# Substitutions in a minibinder against a hydrogenase maturation protease

The target is a bacterial hydrogenase maturation protease, or possibly one domain of it. Its binding site is a largely helical, leucine-rich surface bordered by polar and charged side chains.

Target sequence: MTTLVLALGNPLRGDDGVGAAVLNALPDLPPDVTGLDGGTPGLGLVLSLQGYDRAIILDAAEMGETPGTWRRFSPDCLRAQDPDLRGTLHDAGLAEALLLGEALRVLPSEIIIFGIQPGEIGWSPGLTPAVAAAIPGLCEAIMTACAARADSE

Starting minibinder, 65 residues: DEEEINRLQKELMLILIEVYERAAERGEELDRDILISWVEIIREAVEHGDKKSFEKAIKIFKKLL

The predicted pose of the binder on its target:
């Protein structure tokens, strides 16, 4: 089973760099897990997802929560055409990539999205203290998800 | 022949990426109705799974470049 941990966002834009920061803070990854700083690929993210059984995607998300709050989503929430959810994730192309990638039948069979509430998204690198404080818990959740087997039935 | 179908599927994917990127550069939004029509065209090509079906879809999306 192969897993991709994909960080999205622009690390030059404040808390939009949270995905890359979490990726860099992860412990040594098992041989079946690959970490990738994807930046802001738009629809090109479909290319990054090819060939993996599981993808764990990290993105800043405007959820109306306290900065540093994070939630786990499935792609079904994005595909349900919920306008609030589509506008929630900061990478504008993610929902589109998931819909089109599914139609092309090129997506991993399991996709997990971690959305992290930003405090500030500006034009200078560096995380706010509240978002930086979320990193250890996110790393634990990601490592737990990587260790989980997709042995259904 | 399966090798040719896989190549055409990849070509379709790359064209979709290019169309999306060019639309974004022009400040054009890909609204929900347009996205749904893209999905339907792609699904039809994948369901048939033959050379002609993928070539038809590729031709449609190339017109949007």
């Amino acid at each position: 089973m192969t897993t991709l941990v994909l960080a999205l966002g622009n690390p030059l834009r404040g808390d939009d760099g949270v995905g890359a920061a979490v990726l860099n803070a992860l412990p040594d990854l098992p041989p079946d897990v690959t970490g990738l700083d994807g930046g802001t690929p738009g629809l090109g993210l479909v290319l990054s997802l090819q060939g993996y059984d599981r993808a764990i995607i990290l993105d800043a998300a405007e959820m109306g929560e306290t900065p540093g709050t994070w939630r786990r989503f499935s792609p079904d929430c994005l595909r349900a055409q919920d306008p609030d959810l589509r506008g929630t994730l900061h990478d504008a192309g993610l929902a589109e990539a998931l819909l089109l990638g599914e139609a092309l039948r090129v997506l991993p069979s399991e996709i997990i999205i971690f959305g992290i509430q930003p405090g500030e998204i500006g034009w200078s690198p560096g995380l706010t203290p509240a978002v930086a404080a979320a990193i250890p818990g996110l790393c634990e959740a990601i490592m737990t998800a990587c260790a989980a087997r997709a042995d259904s039935e | 022949d399966e090798e040719e179908i896989n190549r055409l599927q990849k070509e379709l994917m790359l064209i979709l990426i290019e169309v999306y990127e060019r639309a974004a550069e022009r400040g054009e939004e890909l609204d929900r109705d347009i996205l749904i029509s893209w999905v339907e065209i792609i699904r039809e090509a994948v369901e048939h799974g033959d050379k002609k079906s993928f070539e038809k879809a590729i031709k449609i999306f190339k017109k949007l470049l």

The binder's first helix lies against target L43, G44, V46, L47 and Q50, and its second against target L99, L100, A103 and R105. Both reach target E96 and L104. All structures and outcomes here come from computation, and none from an experiment. Each trial modifies the working design, the best sequence up to that point, and is compared with it.

## Trial 1: M13G and L30V

M13G with L30V is predicted to weaken binding greatly. In the first helix, binder M13 rests against target V46, L47, Q50 and L104, whereas binder L30, in a loop, only grazes the target. The variant cannot be placed reliably. Glycine removes the side chain and tends to destabilize helices, making M13G the likelier cause.

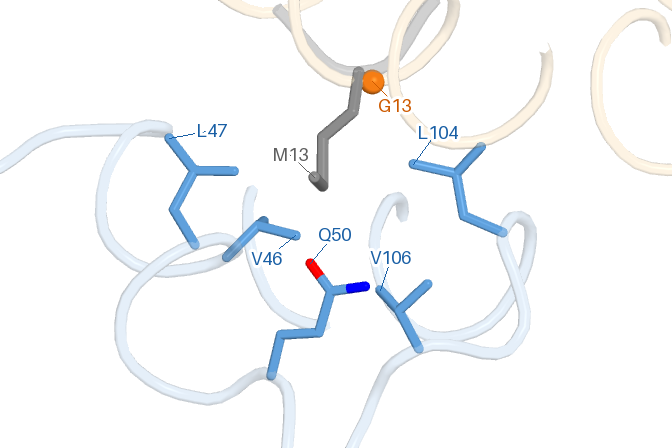
M13G, with the old side chain in gray, the new residue in orange, and target V46, L47, Q50, L104 and V106 in blue. Only one of the repeated predictions is pictured each time, with dashes for its possible hydrogen bonds; the text counts only contacts that most of the models share.

## Trial 2: R32F and L35F

With R32F and L35F, predicted binding is essentially unchanged, and neither is kept. Binder R32 sits near the similarly charged target R86, while F32 packs against target R86, E96 and L99. Binder F35 trades target L100 for L43. Elsewhere, binder L16 and I17 gain contacts as L12 and W38 lose theirs, so the effects may cancel.

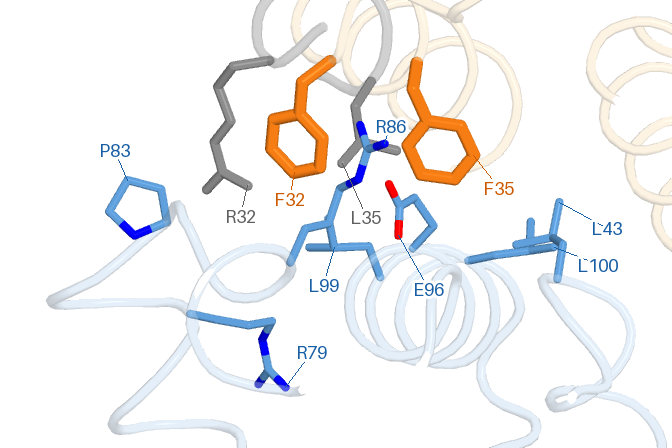
L35F and R32F among target L43, R86, E96, L99 and L100.

## Trial 3: Y20K and R32F

Combining Y20K and R32F is computed to be strongly unfavorable. Binder Y20 lies against target L43 and E96, and the variant has no dependable binding arrangement. Since R32F is tolerated in trial 2, suspicion falls on placing a charged lysine where an aromatic ring covers a target leucine.

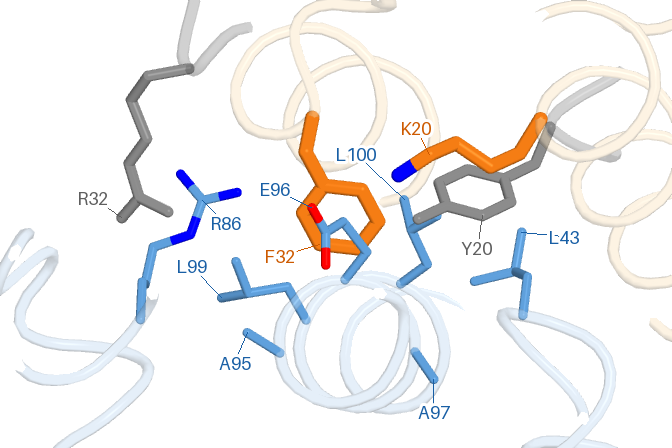
R32F and Y20K laid onto the earlier design's pose, near target L43, R86, E96 and L99.

## Trial 4: Q9N and K10Q

Q9N with K10Q is predicted to strengthen binding. The shorter binder N9 preserves the hydrogen bond to the backbone of target L104. Binder K10 has no steady partner, but Q10 hydrogen-bonds to target Q50. This added polar contact plausibly explains the gain, though neither substitution is tested alone. Both enter the working design.

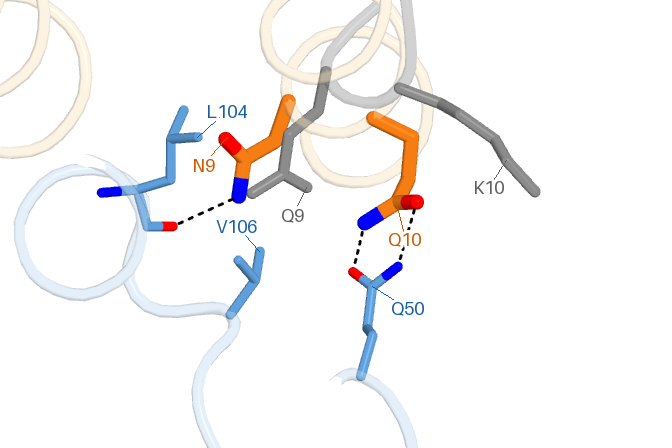
Q9N and K10Q beside target Q50, L104 and V106.

## Trial 5: V39I and I42V

The pair V39I and I42V is computed to be roughly neutral and is not retained. Binder V39 only brushes the target, whereas I39 settles against target E96, L99 and L100. Binder V42 keeps target L104 but exchanges A103 for L100. Enlarging one branched side chain while shrinking its neighbor may simply redistribute the packing.

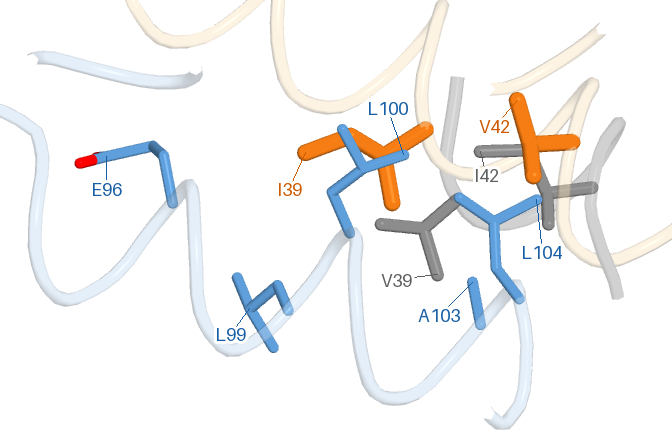
V39I and I42V facing target E96, L99, L100, A103 and L104.

## Trial 6: Y20K and R32F

When Y20K and R32F are made in the design carrying N9 and Q10, predicted binding is sharply reduced. Beforehand, binder Y20 contacts target L43 and binder R32 contacts target P83. Afterward the binder's placement is uncertain, as in trial 3, so the hydrogen bond to target Q50 apparently cannot compensate.

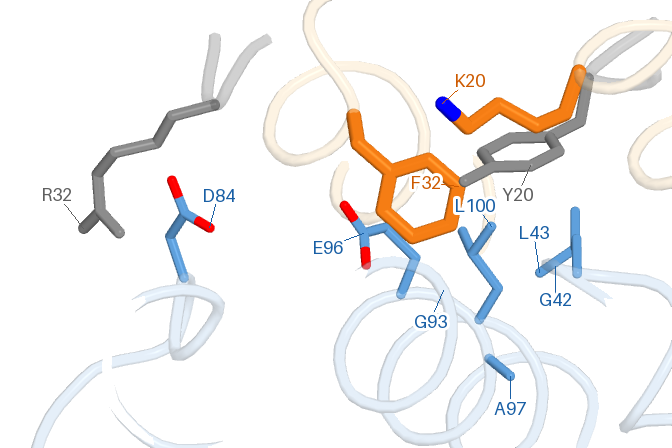
R32F and Y20K superimposed on the earlier design's pose, with target L43, D84, E96 and L100.

## Trial 7: Y20V and R32L

Y20V with R32L is computed to be highly unfavorable. Binder V20 still touches target L43, while binder L32 gives up target P83 and only skims target R86. Valine may cover the surface less fully than tyrosine, or the arginine's reach may matter. These modest contact changes do not explain so large a drop.

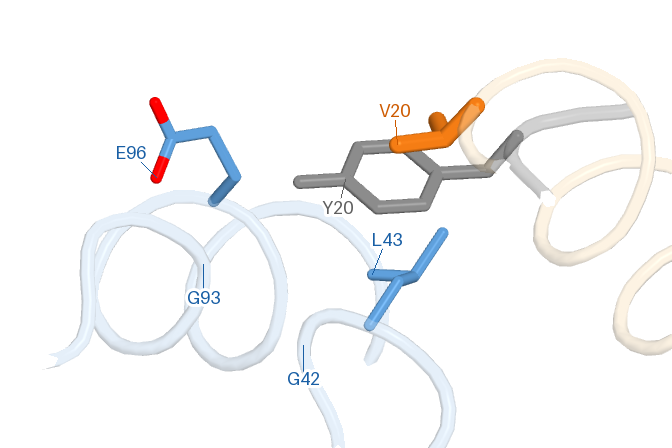
Y20V near target G42, L43, G93 and E96.

## Trial 8: L16G and I17F

Together, L16G and I17F are predicted to weaken binding severely. Binder L16 leans on target L104, and binder I17 fits against target L43, G44 and L47. No trustworthy complex emerges for the variant. Glycine could loosen the helix, and phenylalanine could crowd a close fit.

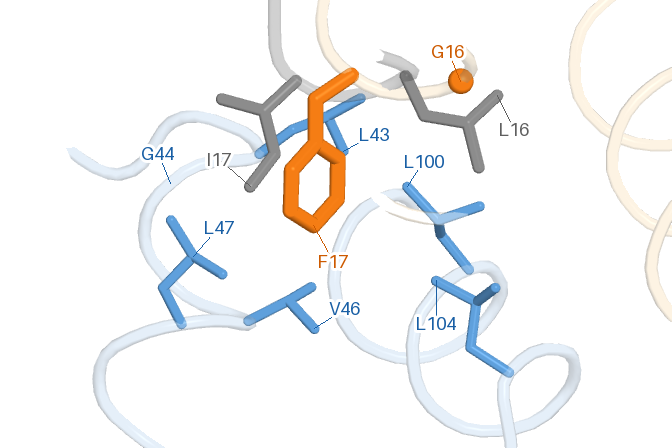
I17F and L16G with target L43, G44, L47 and L104.

## Trial 9: M13R and L35F

After M13R and L35F, predicted binding is greatly reduced. Binder R13 hydrogen-bonds to target Q50 but brings a charge among the nonpolar target V46, L47, L104 and V106 that methionine covers. Binder Q10 loses its own bond to that glutamine, and binder L16 and W38 lose packing. Binder F35 swaps target L100 for L43, as in neutral trial 2, which points toward the arginine.

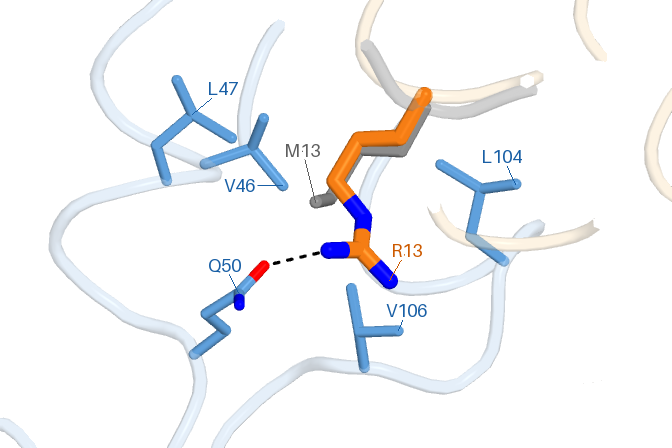
M13R amid target V46, L47, Q50, L104 and V106.

## Trial 10: R32V and R43L

R32V with R43L is computed to be very unfavorable. The binder's R32 and R43 lie against target P83 and A103 respectively, and the variant cannot be positioned with confidence. Although both arginines are near like charges in the starting design, their length or polarity may be useful. Their individual effects remain unresolved.

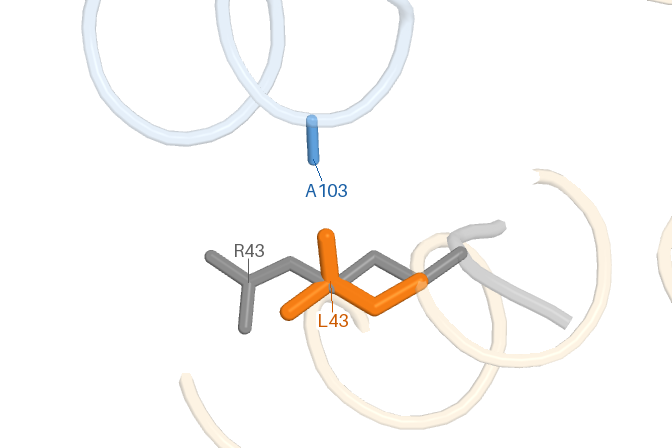
R43L next to target A103.

## Trial 11: M13G and D33E

Introducing M13G and D33E is predicted to weaken binding by a wide margin. Methionine's broad packing dwindles to a faint touch between binder G13 and target L104, and binder Q10 no longer bonds to target Q50. Binder position 33 has no steady contact in either form, so the missing methionine is the probable cause.

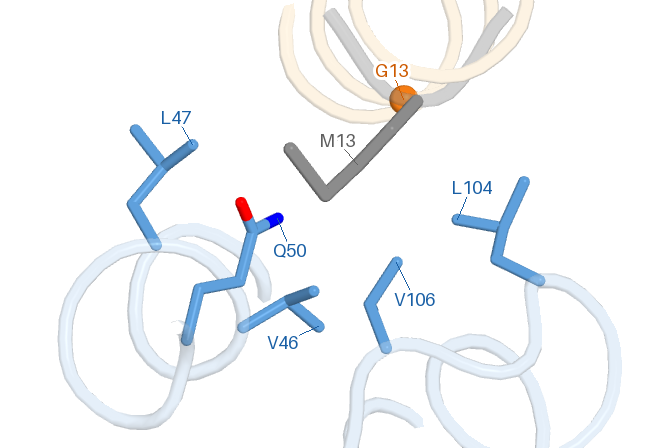
M13G opposite target V46, L47, Q50, L104 and V106.

## Trial 12: I42P and E47W

With I42P and E47W, predicted binding is much reduced. Binder P42 retains target L104 but loses A103, and binder L35 leaves target L99 and L100. Binder E47 hardly reaches target R105, and W47 finds no steady partner. Proline lacks the backbone hydrogen that helical bonding requires, so it may distort the second helix.

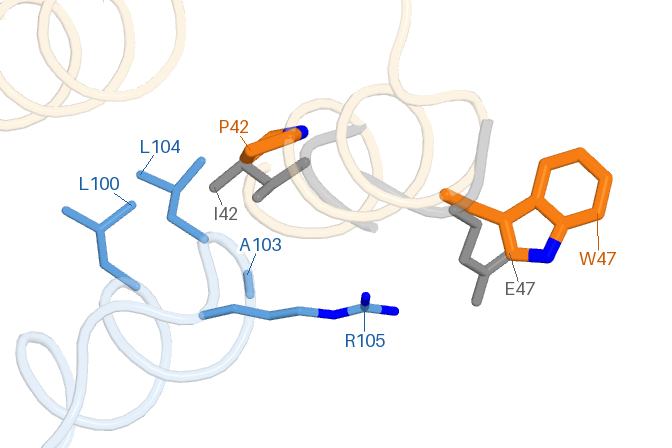
I42P and E47W with target L100, A103, L104 and R105.

## Trial 13: L16E and Y20M

L16E plus Y20M is computed to be strongly unfavorable. In the working design, binder L16 meets target L104 and binder Y20 meets target L43. The variant's contacts are too uncertain to read. A carboxylate is probably ill suited to this leucine surface, and losing the aromatic ring may add to the cost.

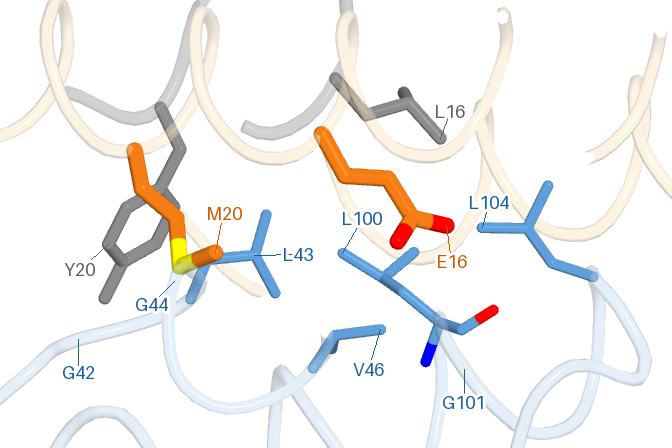
Y20M and L16E overlaid on the earlier design's pose, near target L43, V46, L100 and L104.

## Trial 14: M13L and V39I

With M13L and V39I, predicted binding is improved, and both join the working design. Binder L13 holds target V46, L47 and L104 while giving up Q50 and V106. Binder I39, like the valine before it, only grazes target L99, L100 and A103, and binder L16 and L35 lose some packing. The contacts alone do not explain the gain, though leucine's lower flexibility may help it fit this nonpolar patch.

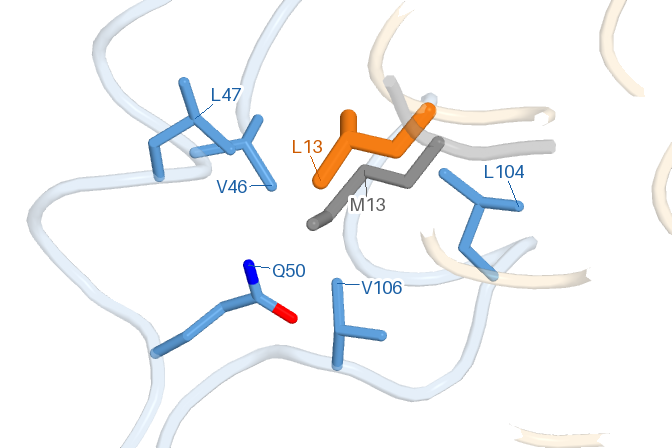
M13L among target V46, L47, Q50, L104 and V106.

## Trial 15: L13A and L14F

L13A with L14F is predicted to weaken binding greatly. Binder A13 loses target V46 and L47 and scarcely reaches L104, although binder L16 regains contact there. Binder F14 rests on target L47, as the leucine does. Alanine seems too small for the patch, and a larger neighbor apparently cannot make up for it.

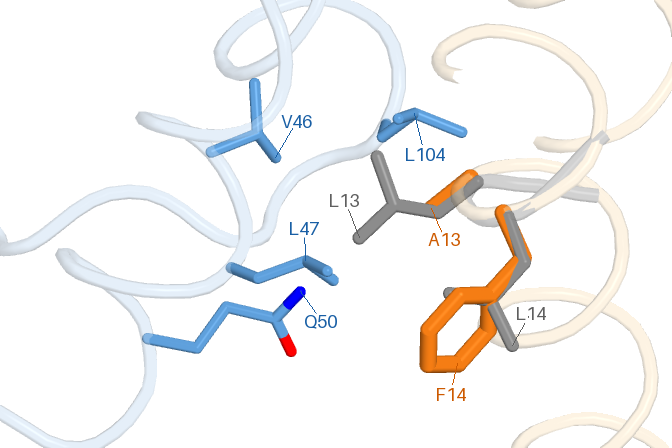
L13A and L14F beside target V46, L47, Q50 and L104.

## Trial 16: I42E and E47R

The combination of I42E and E47R is computed to be highly unfavorable. Binder I42 covers target A103 and L104, binder E47 lightly touches target R105, and the variant yields no reliable placement. Burying glutamate against nonpolar residues is probably costly, and the new arginine may also repel target R105.

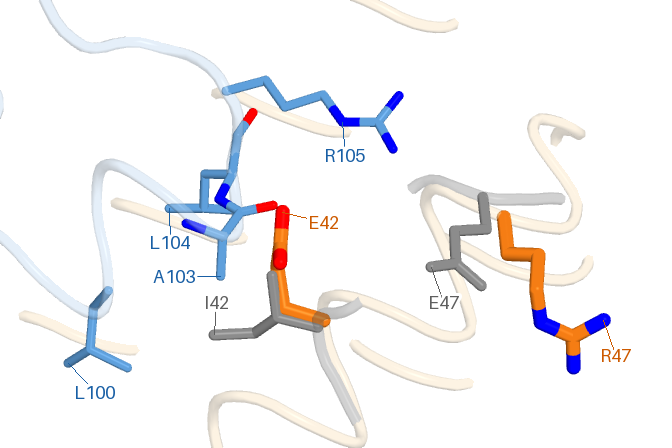
I42E and E47R laid onto the earlier design's pose, with target L100, A103, L104 and R105.

## The design with Q9N, K10Q, M13L and V39I

The best design overall comes from trial 14 and carries Q9N, K10Q, M13L and V39I. Its predicted binding is greatly improved over the start, and its interface is modelled with confidence.

Final sequence: DEEEINRLNQELLLILIEVYERAAERGEELDRDILISWIEIIREAVEHGDKKSFEKAIKIFKKLL

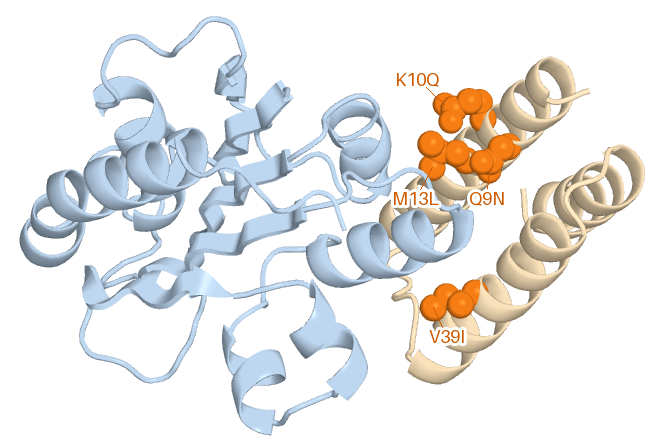
The whole final complex, with the target in pale blue, the binder in pale orange and the side chains that differ from the start as orange spheres.

## What this target wants from a binder

The predictions favor two intact helices presenting a hydrophobic face with polar edges. Because every substitution is made as part of a pair, preferences at single positions are inferences.

On the binder's first helix, they favor a sizeable uncharged side chain at position 13, leucine or methionine, over target V46, L47 and L104. Binder L12, L14 and I17 extend that surface, and Y20 is best kept against target L43. At the edge, the amides of binder N9 and Q10 suit the target's L104 backbone and Q50 respectively.

On the second helix, binder L35 and W38 cover target L100, while binder I42 and V46 cover target L104. Hydrophobic exchanges at binder positions 35, 39 and 42 can be tolerated. In the final design, binder R32 hydrogen-bonds to target Q81 and binder R43 lies against target A103.

In the binder, the predictions argue against glycine or alanine at 13, charge at 13, 16, 20 or 42, glycine or proline within the contacting helices, and replacing both R32 and R43 with aliphatic residues.